The target is an ATP-binding protein from an unclassified Synechococcus, possibly a single domain of it.

Target sequence: MRDSIGGKELGSIEAPASMDQWDHFIDFATEHIHRVIADESRAYKLKLAYEELISNIIRAANANKSVADKDAKLAVSLMLRNEDGEPWLVLRTSDTGIQFNPNFNQGPPFDTNQPVHERKIGGLGIFLIEQSVDKVSYDWINGNNVYELCMACNPEVVKQP

Starting minibinder: MTKEQYQKKIDGLQPILEAVGIHLINALMEQGNVSVDAIEGYRKLAKKVRKAKWKLQKLKDAQ

The predicted pose of the binder on its target:
Amino acid sequence: MRDSIGGKELGSIEAPASMDQWDHFIDFATEHIHRVIADESRAYKLKLAYEELISNIIRAANANKSVADKDAKLAVSLMLRNEDGEPWLVLRTSDTGIQFNPNFNQGPPFDTNQPVHERKIGGLGIFLIEQSVDKVSYDWINGNNVYELCMACNPEVVKQP
Amino acid sequence: MTKEQYQKKIDGLQPILEAVGIHLINALMEQGNVSVDAIEGYRKLAKKVRKAKWKLQKLKDAQ
């Protein structure tokens, strides 16, 4: 796969991973999302996924905080990336908090055809993220949690990723 | 509000948020168009719960 040349950056922000910075993180992404994603429903789905993701990152970063003077940092960037000849909006987050793998690709928290033992309790927000965007991923890179939320800008041309 | 009042608010809203979230997930899984109103309904409720949890935690930290 040689289609990942790196995208054109639309903007970036970095701040402490804290609820005190919530409005900054949300306002940063909102303007770019609505400008690039023309379909209103898809733009709101990405915004929903972003808010759930930021909330999870902040919560995880503060769950085991033992030093009051130090907060994890959260960096967010939005990029346009070409995938198979089509533009995709990529929202990438990188945080210095404790490693937290959300276990994407675990399937729905409820499945009408599955026994209770396959139920993913407490995973509703993560699954909502997965269902709201075209593609989601997690990586642990250089001591940072790195998440990507991806939405095809022109969904009529893009087959399922 | 007191810690108990925030906890009561969270206890009342959290199950509703989960129910609305499940309905939204089911609609999203069918890949139909989900209305902006449905998405915003969930986001608004999630904001209320998130804010209440944050306020409760701030009160706990103060003690």

No binder described here has been made or tested; all structures and binding effects are computed predictions.

## Mutant 1: Q31F/I39V

In the parent, meaning the best design so far, binder Q31 only grazes the target's Q160, while binder I39 rests against the target's Y44, K45 and L48. Provided Q31F/I39V is present, the binder's hold is predicted to loosen sharply. The mutant cannot be placed reliably on the target. Shortening I39 may cost packing, but the two changes cannot be separated.

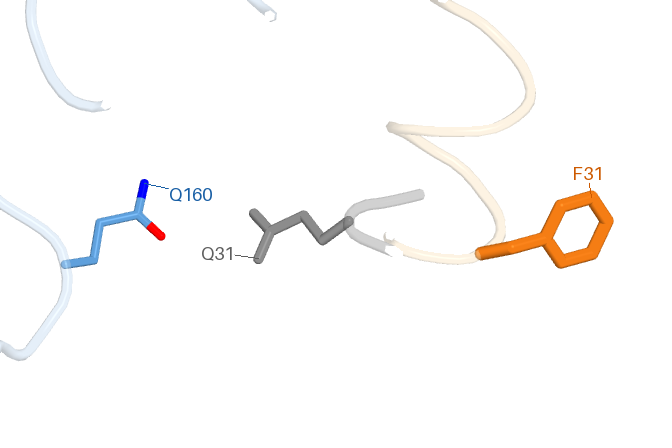
Q31F overlaid on the parent's pose near target Q160, with the old side chain gray, the new one orange and target residues blue. The close-ups each come from a single predicted structure, whose polar contacts are dashed; the discussion ignores those that don't recur across predictions.

## Mutant 2: V36F

V36, in the binder's second helix, touches the target's E40 and Y44. If V36F is introduced, binding is expected to weaken. The phenylalanine retains only Y44, and the backbone hydrogen bond from binder V34 to target S41 disappears. The ring may be too bulky here.

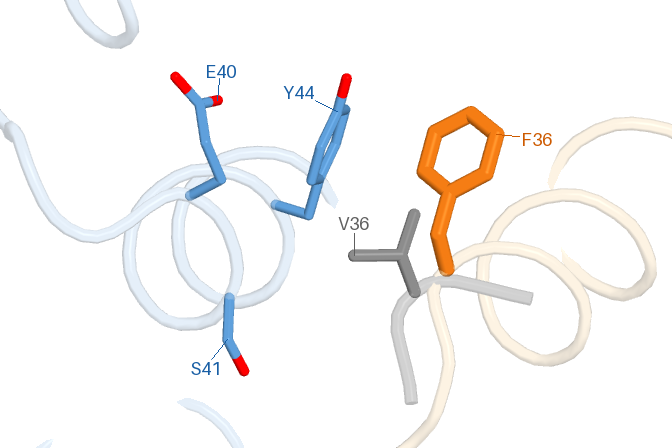
V36F with target E40, S41 and Y44.

## Mutant 3: L28K/Y42L

Binder L28 contacts the target's K45 and Q131, and binder Y42 lies against its L48 and L128. The L28K/Y42L mutant looks, in the prediction, like a much worse binder than the parent. The pose shifts, both new side chains meet target F127, and binder L24 and I25 leave target L128. Either change could be disturbing this hydrophobic patch.

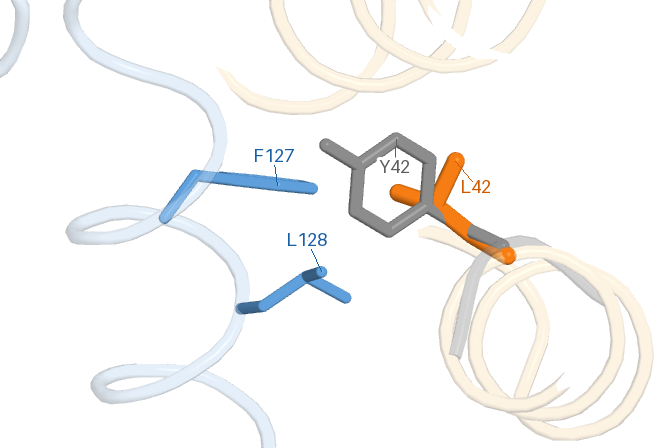
Y42L with target F127 and L128, the parent overlaid on the new pose.

## Mutant 4: W54V

W54, late in the second helix, leans on the target's M19. Predicted binding after W54V deteriorates severely. Valine still reaches M19, so the loss probably reflects how much less surface it offers than an indole ring.

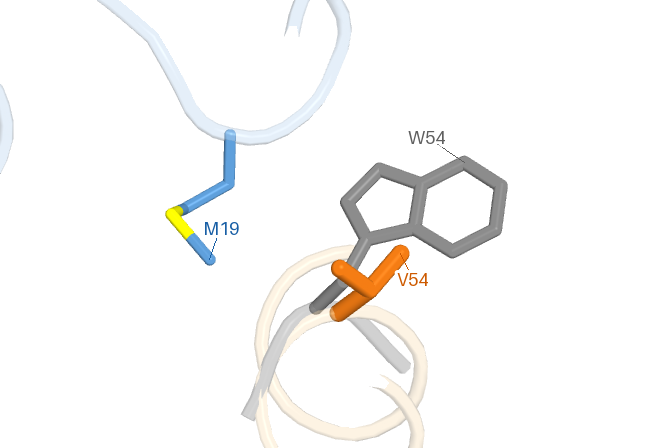
W54V with target M19, the parent overlaid on the new pose.

## Mutant 5: Y42F

This change removes only the hydroxyl from the tyrosine that meets the target's L48 and L128. Computed affinity after Y42F stands far below that of the parent. No dependable pose emerges, which suggests that the polar tip matters, although the parent's contacts do not show why.

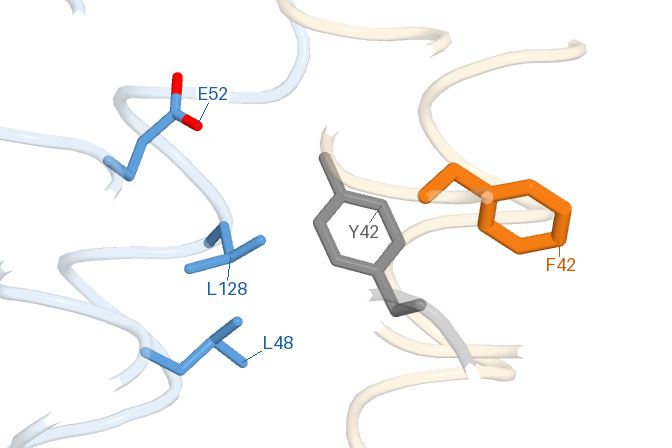
Y42F with target L48, E52 and L128.

## Mutant 6: Y42E/W54N

Polar side chains replace two binder aromatics: Y42, against target L48 and L128, and W54, against target M19. The prediction flags Y42E/W54N as a steep drop in affinity. The binder's position becomes uncertain. Losing the tryptophan might suffice, given W54V, but neither change is isolated.

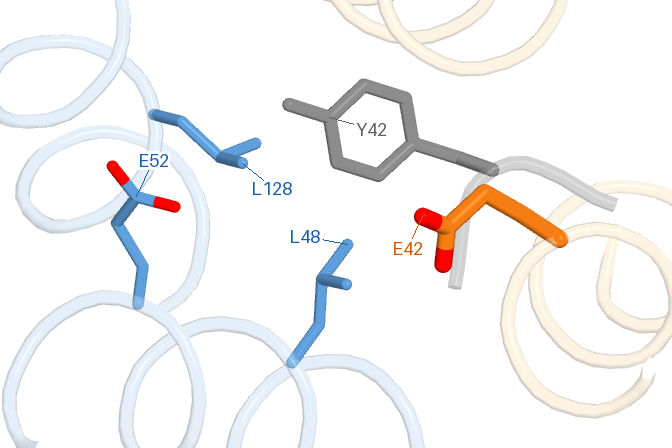
Y42E with target L48, E52 and L128.

## Mutant 7: I25F/L28F

In the first helix, I25 nestles among the target's L124, F127 and L128, and L28 meets its K45 and Q131. With I25F/L28F present, the modelled hold slackens greatly. No convincing complex is found, perhaps because two rigid rings overfill space that suits aliphatic side chains.

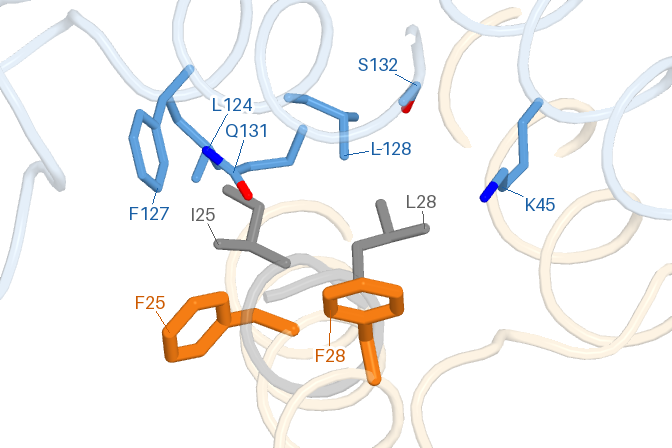
I25F/L28F overlaid on the parent's pose, with target K45, L124, F127, L128, Q131 and S132.

## Mutant 8: L24K

Binder L24 sits against the target's L128. If L24K is introduced, binding is predicted to weaken. The lysine finds no lasting partner, and the pose shifts, bringing binder K47 to target D23 but pulling binder L28 off target Q131. A charged side chain is probably a poor cover for the target's leucine.

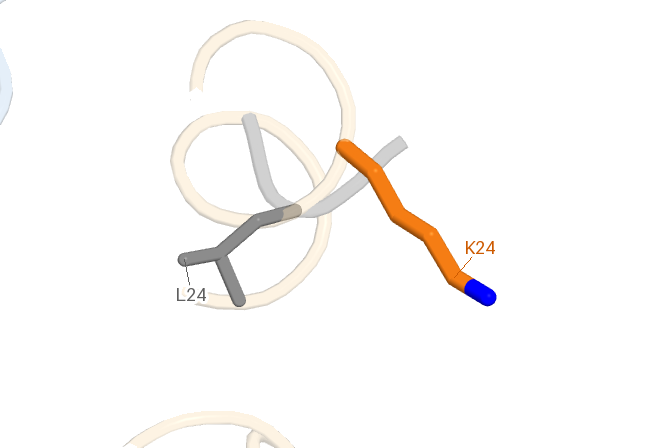
L24K, with the parent overlaid on the new pose and no target residue near enough to draw.

## Mutant 9: M29L

M29, toward the end of the first helix, contacts the target's F127 and Q131. The M29L mutant is modelled as a far poorer binder than the parent. Leucine keeps both partners, while binder V34 loses its hydrogen bond to target S41 and binder E40 leaves target Y44. The local contacts do not explain so large an effect.

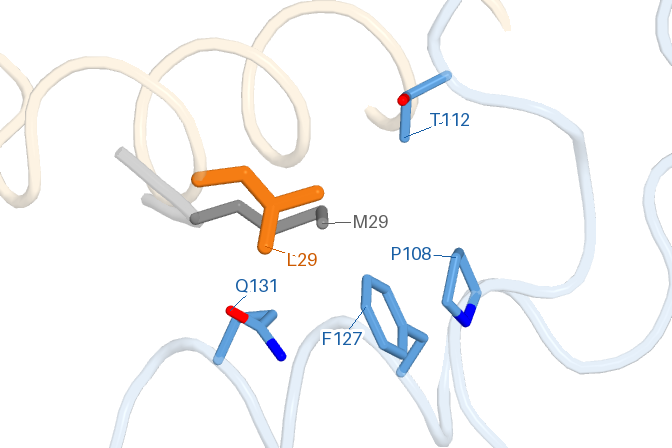
M29L with target P108, T112, F127 and Q131.

## Mutant 10: G21R

The parent is still the starting design, whose G21 in the first helix scarcely reaches the target's L124. Predicted binding after G21R improves, and this mutant becomes the parent. Arginine forms a salt bridge with target E52 and lies along L124, G125 and L128. It probably suits the site because its long stem covers nonpolar surface while its tip reaches an acid.

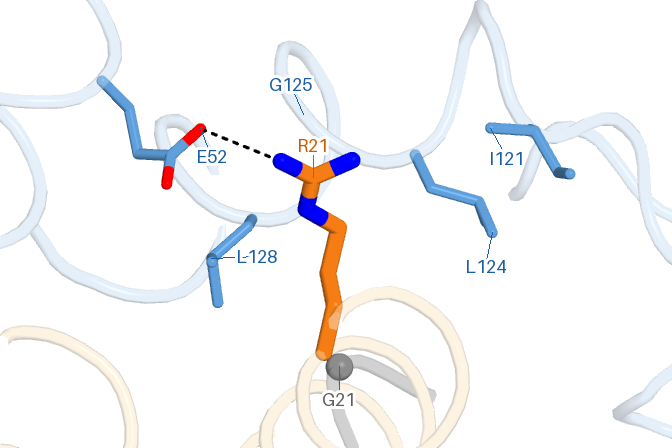
G21R with target E52, L124, G125 and L128.

## Mutant 11: Y42E

In the new parent, Y42 touches the target's L48, E52 and L128 and hydrogen-bonds to E52. Expected affinity after Y42E stands about level with that of the parent, which is retained. Glutamate keeps only the L48 contact. The ring thus seems dispensable here, and the nearby binder R21 may help offset the added negative charge.

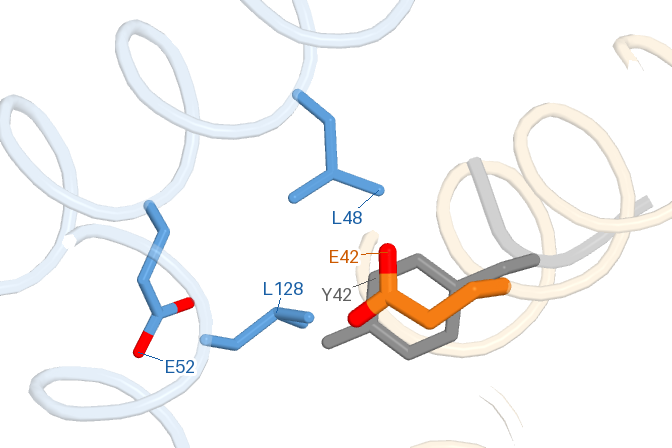
Y42E with target L48, E52 and L128.

## Mutant 12: Y42L

Leucine now replaces the same tyrosine, with its hydrogen bond to target E52 and its packing on L48 and L128. For Y42L, the computed verdict is a large fall in affinity. The binder adopts a different pose, in which the leucine merely brushes target L124. Together with Y42F and Y42E, this suggests that the position needs a polar end.

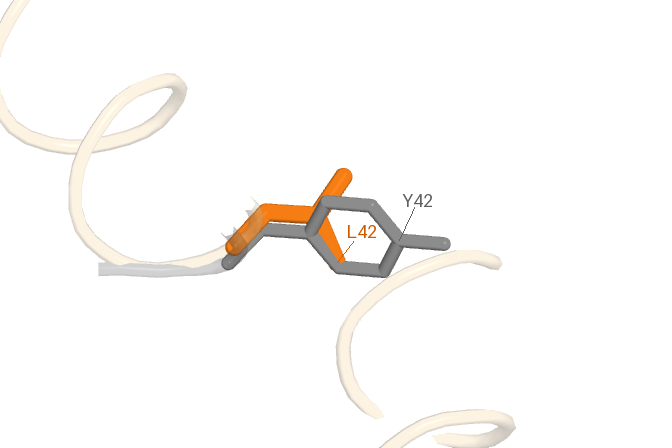
Y42L, with the parent overlaid on the new pose and no target residue near enough to draw.

## Mutant 13: R21M/L28W

Binder R21 pairs with the target's E52 and covers L124, G125 and L128, while binder L28 touches its Q131. Provided R21M/L28W is present, the hold is expected to loosen. Methionine keeps L124 and L128 but cannot form the salt bridge. Tryptophan reaches target K45, L48 and L128, and binder M29 loses target Q131. Either lost charge or added bulk could be responsible.

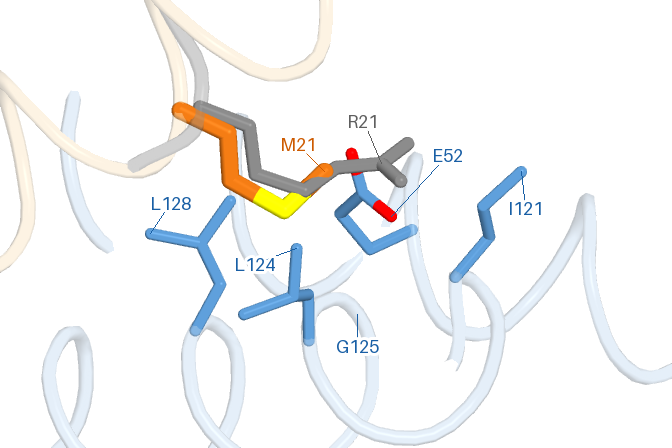
R21M with target E52, L124, G125 and L128.

## Mutant 14: Y42Q/R50A

Binder Y42 hydrogen-bonds to the target's E52 beside L48 and L128, and binder R50 rests on target W22 and forms a salt bridge with E51. If Y42Q/R50A is introduced, predicted binding stays about the same, and the parent stands. Glutamine preserves the hydrogen bond, alanine touches target M19, and binder K47 picks up target W22 and D23. These new contacts may compensate for the missing arginine.

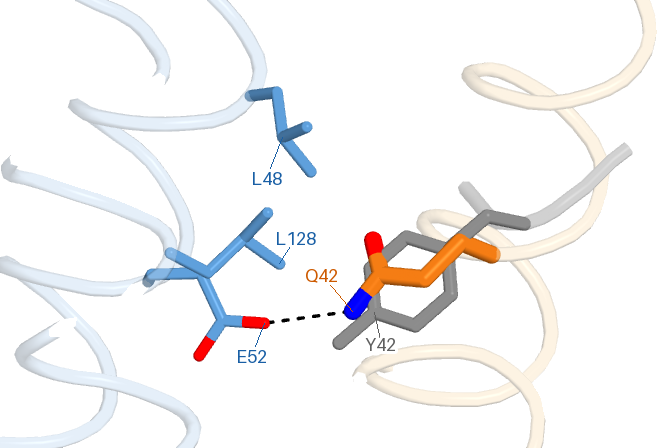
Y42Q with target L48, E52 and L128.

## Mutant 15: E18D/R50W

Binder E18 makes only glancing contact with the target's L124, and R50 engages its W22 and E51. The E18D/R50W mutant looks like a better binder in the prediction, and both changes pass into the new parent. Aspartate settles against L124, while tryptophan spreads across target M19, W22, E51, E52 and S55. Binder K47 also gains target W22 and a salt bridge to D23. The broad indole contact is a plausible cause, though this mutant alone cannot establish it.

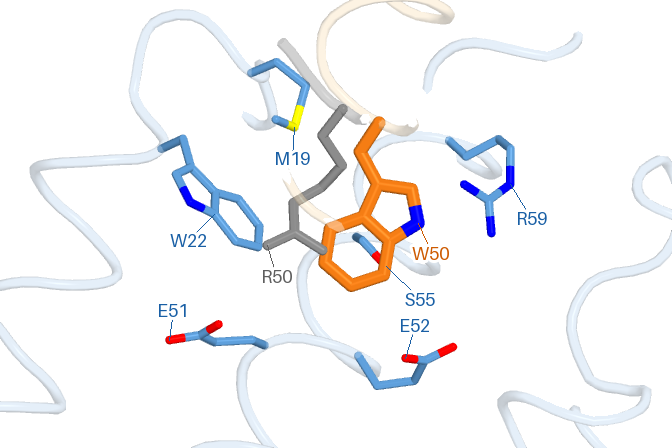
R50W with target M19, W22, E51, E52, S55 and R59.

## Mutant 16: R21I

Binder R21 pairs with the target's E52 and touches L124, despite lying near the like-charged target R59. Modelled binding after R21I deteriorates greatly. Isoleucine contacts L124 and L128, but the salt bridge is gone, and binder W50 loses target E51 and E52. Hydrophobic contact apparently cannot replace the charge pair.

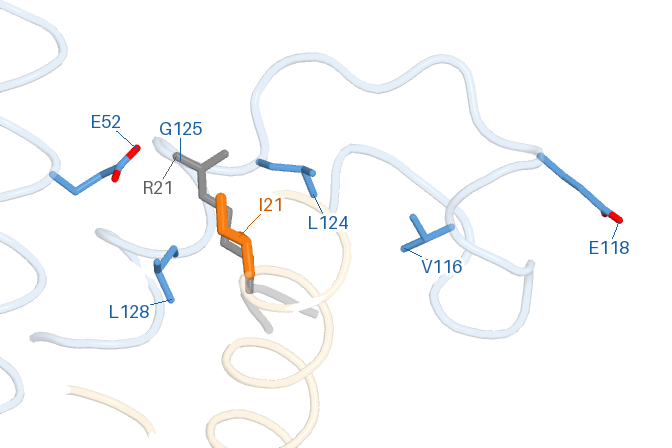
R21I with target E52, L124, G125 and L128.

## Mutant 17: M29L

M29 still touches the target's F127 and Q131 in the current parent. Predicted affinity after M29L stands roughly level with the parent's, and methionine is kept. Leucine again holds both partners, now with no losses elsewhere. The contrast with the earlier M29L mutant suggests that a better anchored binder can absorb this change.

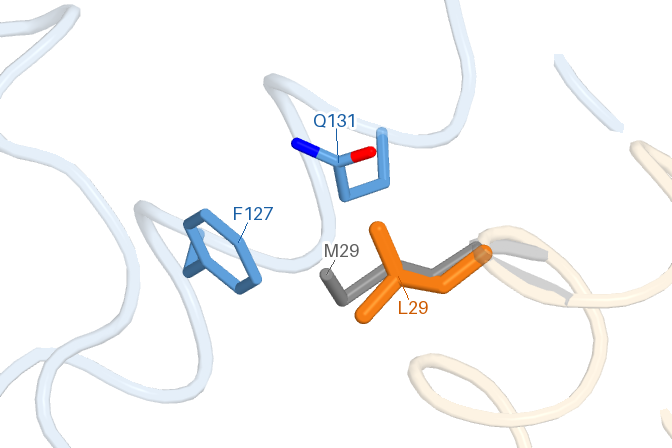
M29L with target F127 and Q131.

## Mutant 18: D18E

This change restores the original glutamate where binder D18 meets the target's L124. The prediction for D18E registers essentially no shift in affinity, so D18 stays. Glutamate hardly touches L124. Because undoing E18D costs so little, R50W probably supplied the earlier gain.

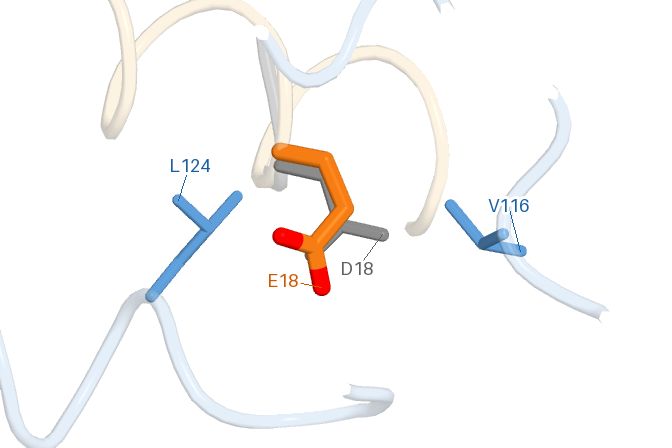
D18E with target V116 and L124.

## Mutant 19: D18Y/R21E

Binder D18 and R21 both contact the target's L124, and R21 also forms the salt bridge to its E52. With D18Y/R21E present, the hold is predicted to loosen drastically. Tyrosine lies on target I121 and L124. Glutamate hydrogen-bonds to the backbone of target G125 but faces E52 with the same charge, and binder W50 loses target E51 and E52. Repulsion is a likely contributor, although the tyrosine's share is unknown.

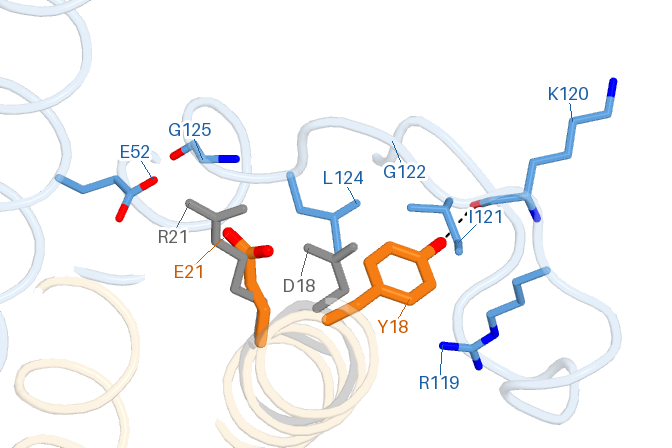
D18Y/R21E with target E52, I121, L124 and G125.

## What the target favors

The best design is mutant 15, which carries E18D/G21R/R50W and is predicted to bind far better than the starting design.

Final sequence: MTKEQYQKKIDGLQPILDAVRIHLINALMEQGNVSVDAIEGYRKLAKKVWKAKWKLQKLKDAQ

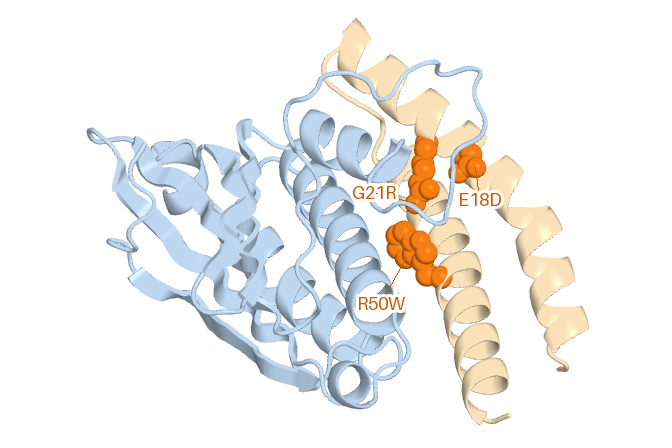
The final complex, with the target pale blue, the binder pale orange and the side chains that differ from the start as orange spheres.

The predictions favor a first helix that covers the target's L124, F127 and L128 with aliphatic side chains, such as binder I22, L24, I25 and M29, and an arginine at binder position 21 that reaches target E52. In the second helix, they favor V36 and I39 against the target's Y44, and tryptophans at positions 50 and 54 over the surface around its M19. Binder position 42 appears to need a polar end: tyrosine serves, and with R21 present so does glutamate, or glutamine alongside R50A. Position 18 accepts either acid.

The predictions disfavor a purely nonpolar residue at binder position 42, loss of the positive charge at 21, lysine at 24, phenylalanine at 36 and valine at 54. Aromatic rings at 25 and 28 fare poorly too, though they appear only in double mutants, and leucine at 29 is tolerated only in the improved design.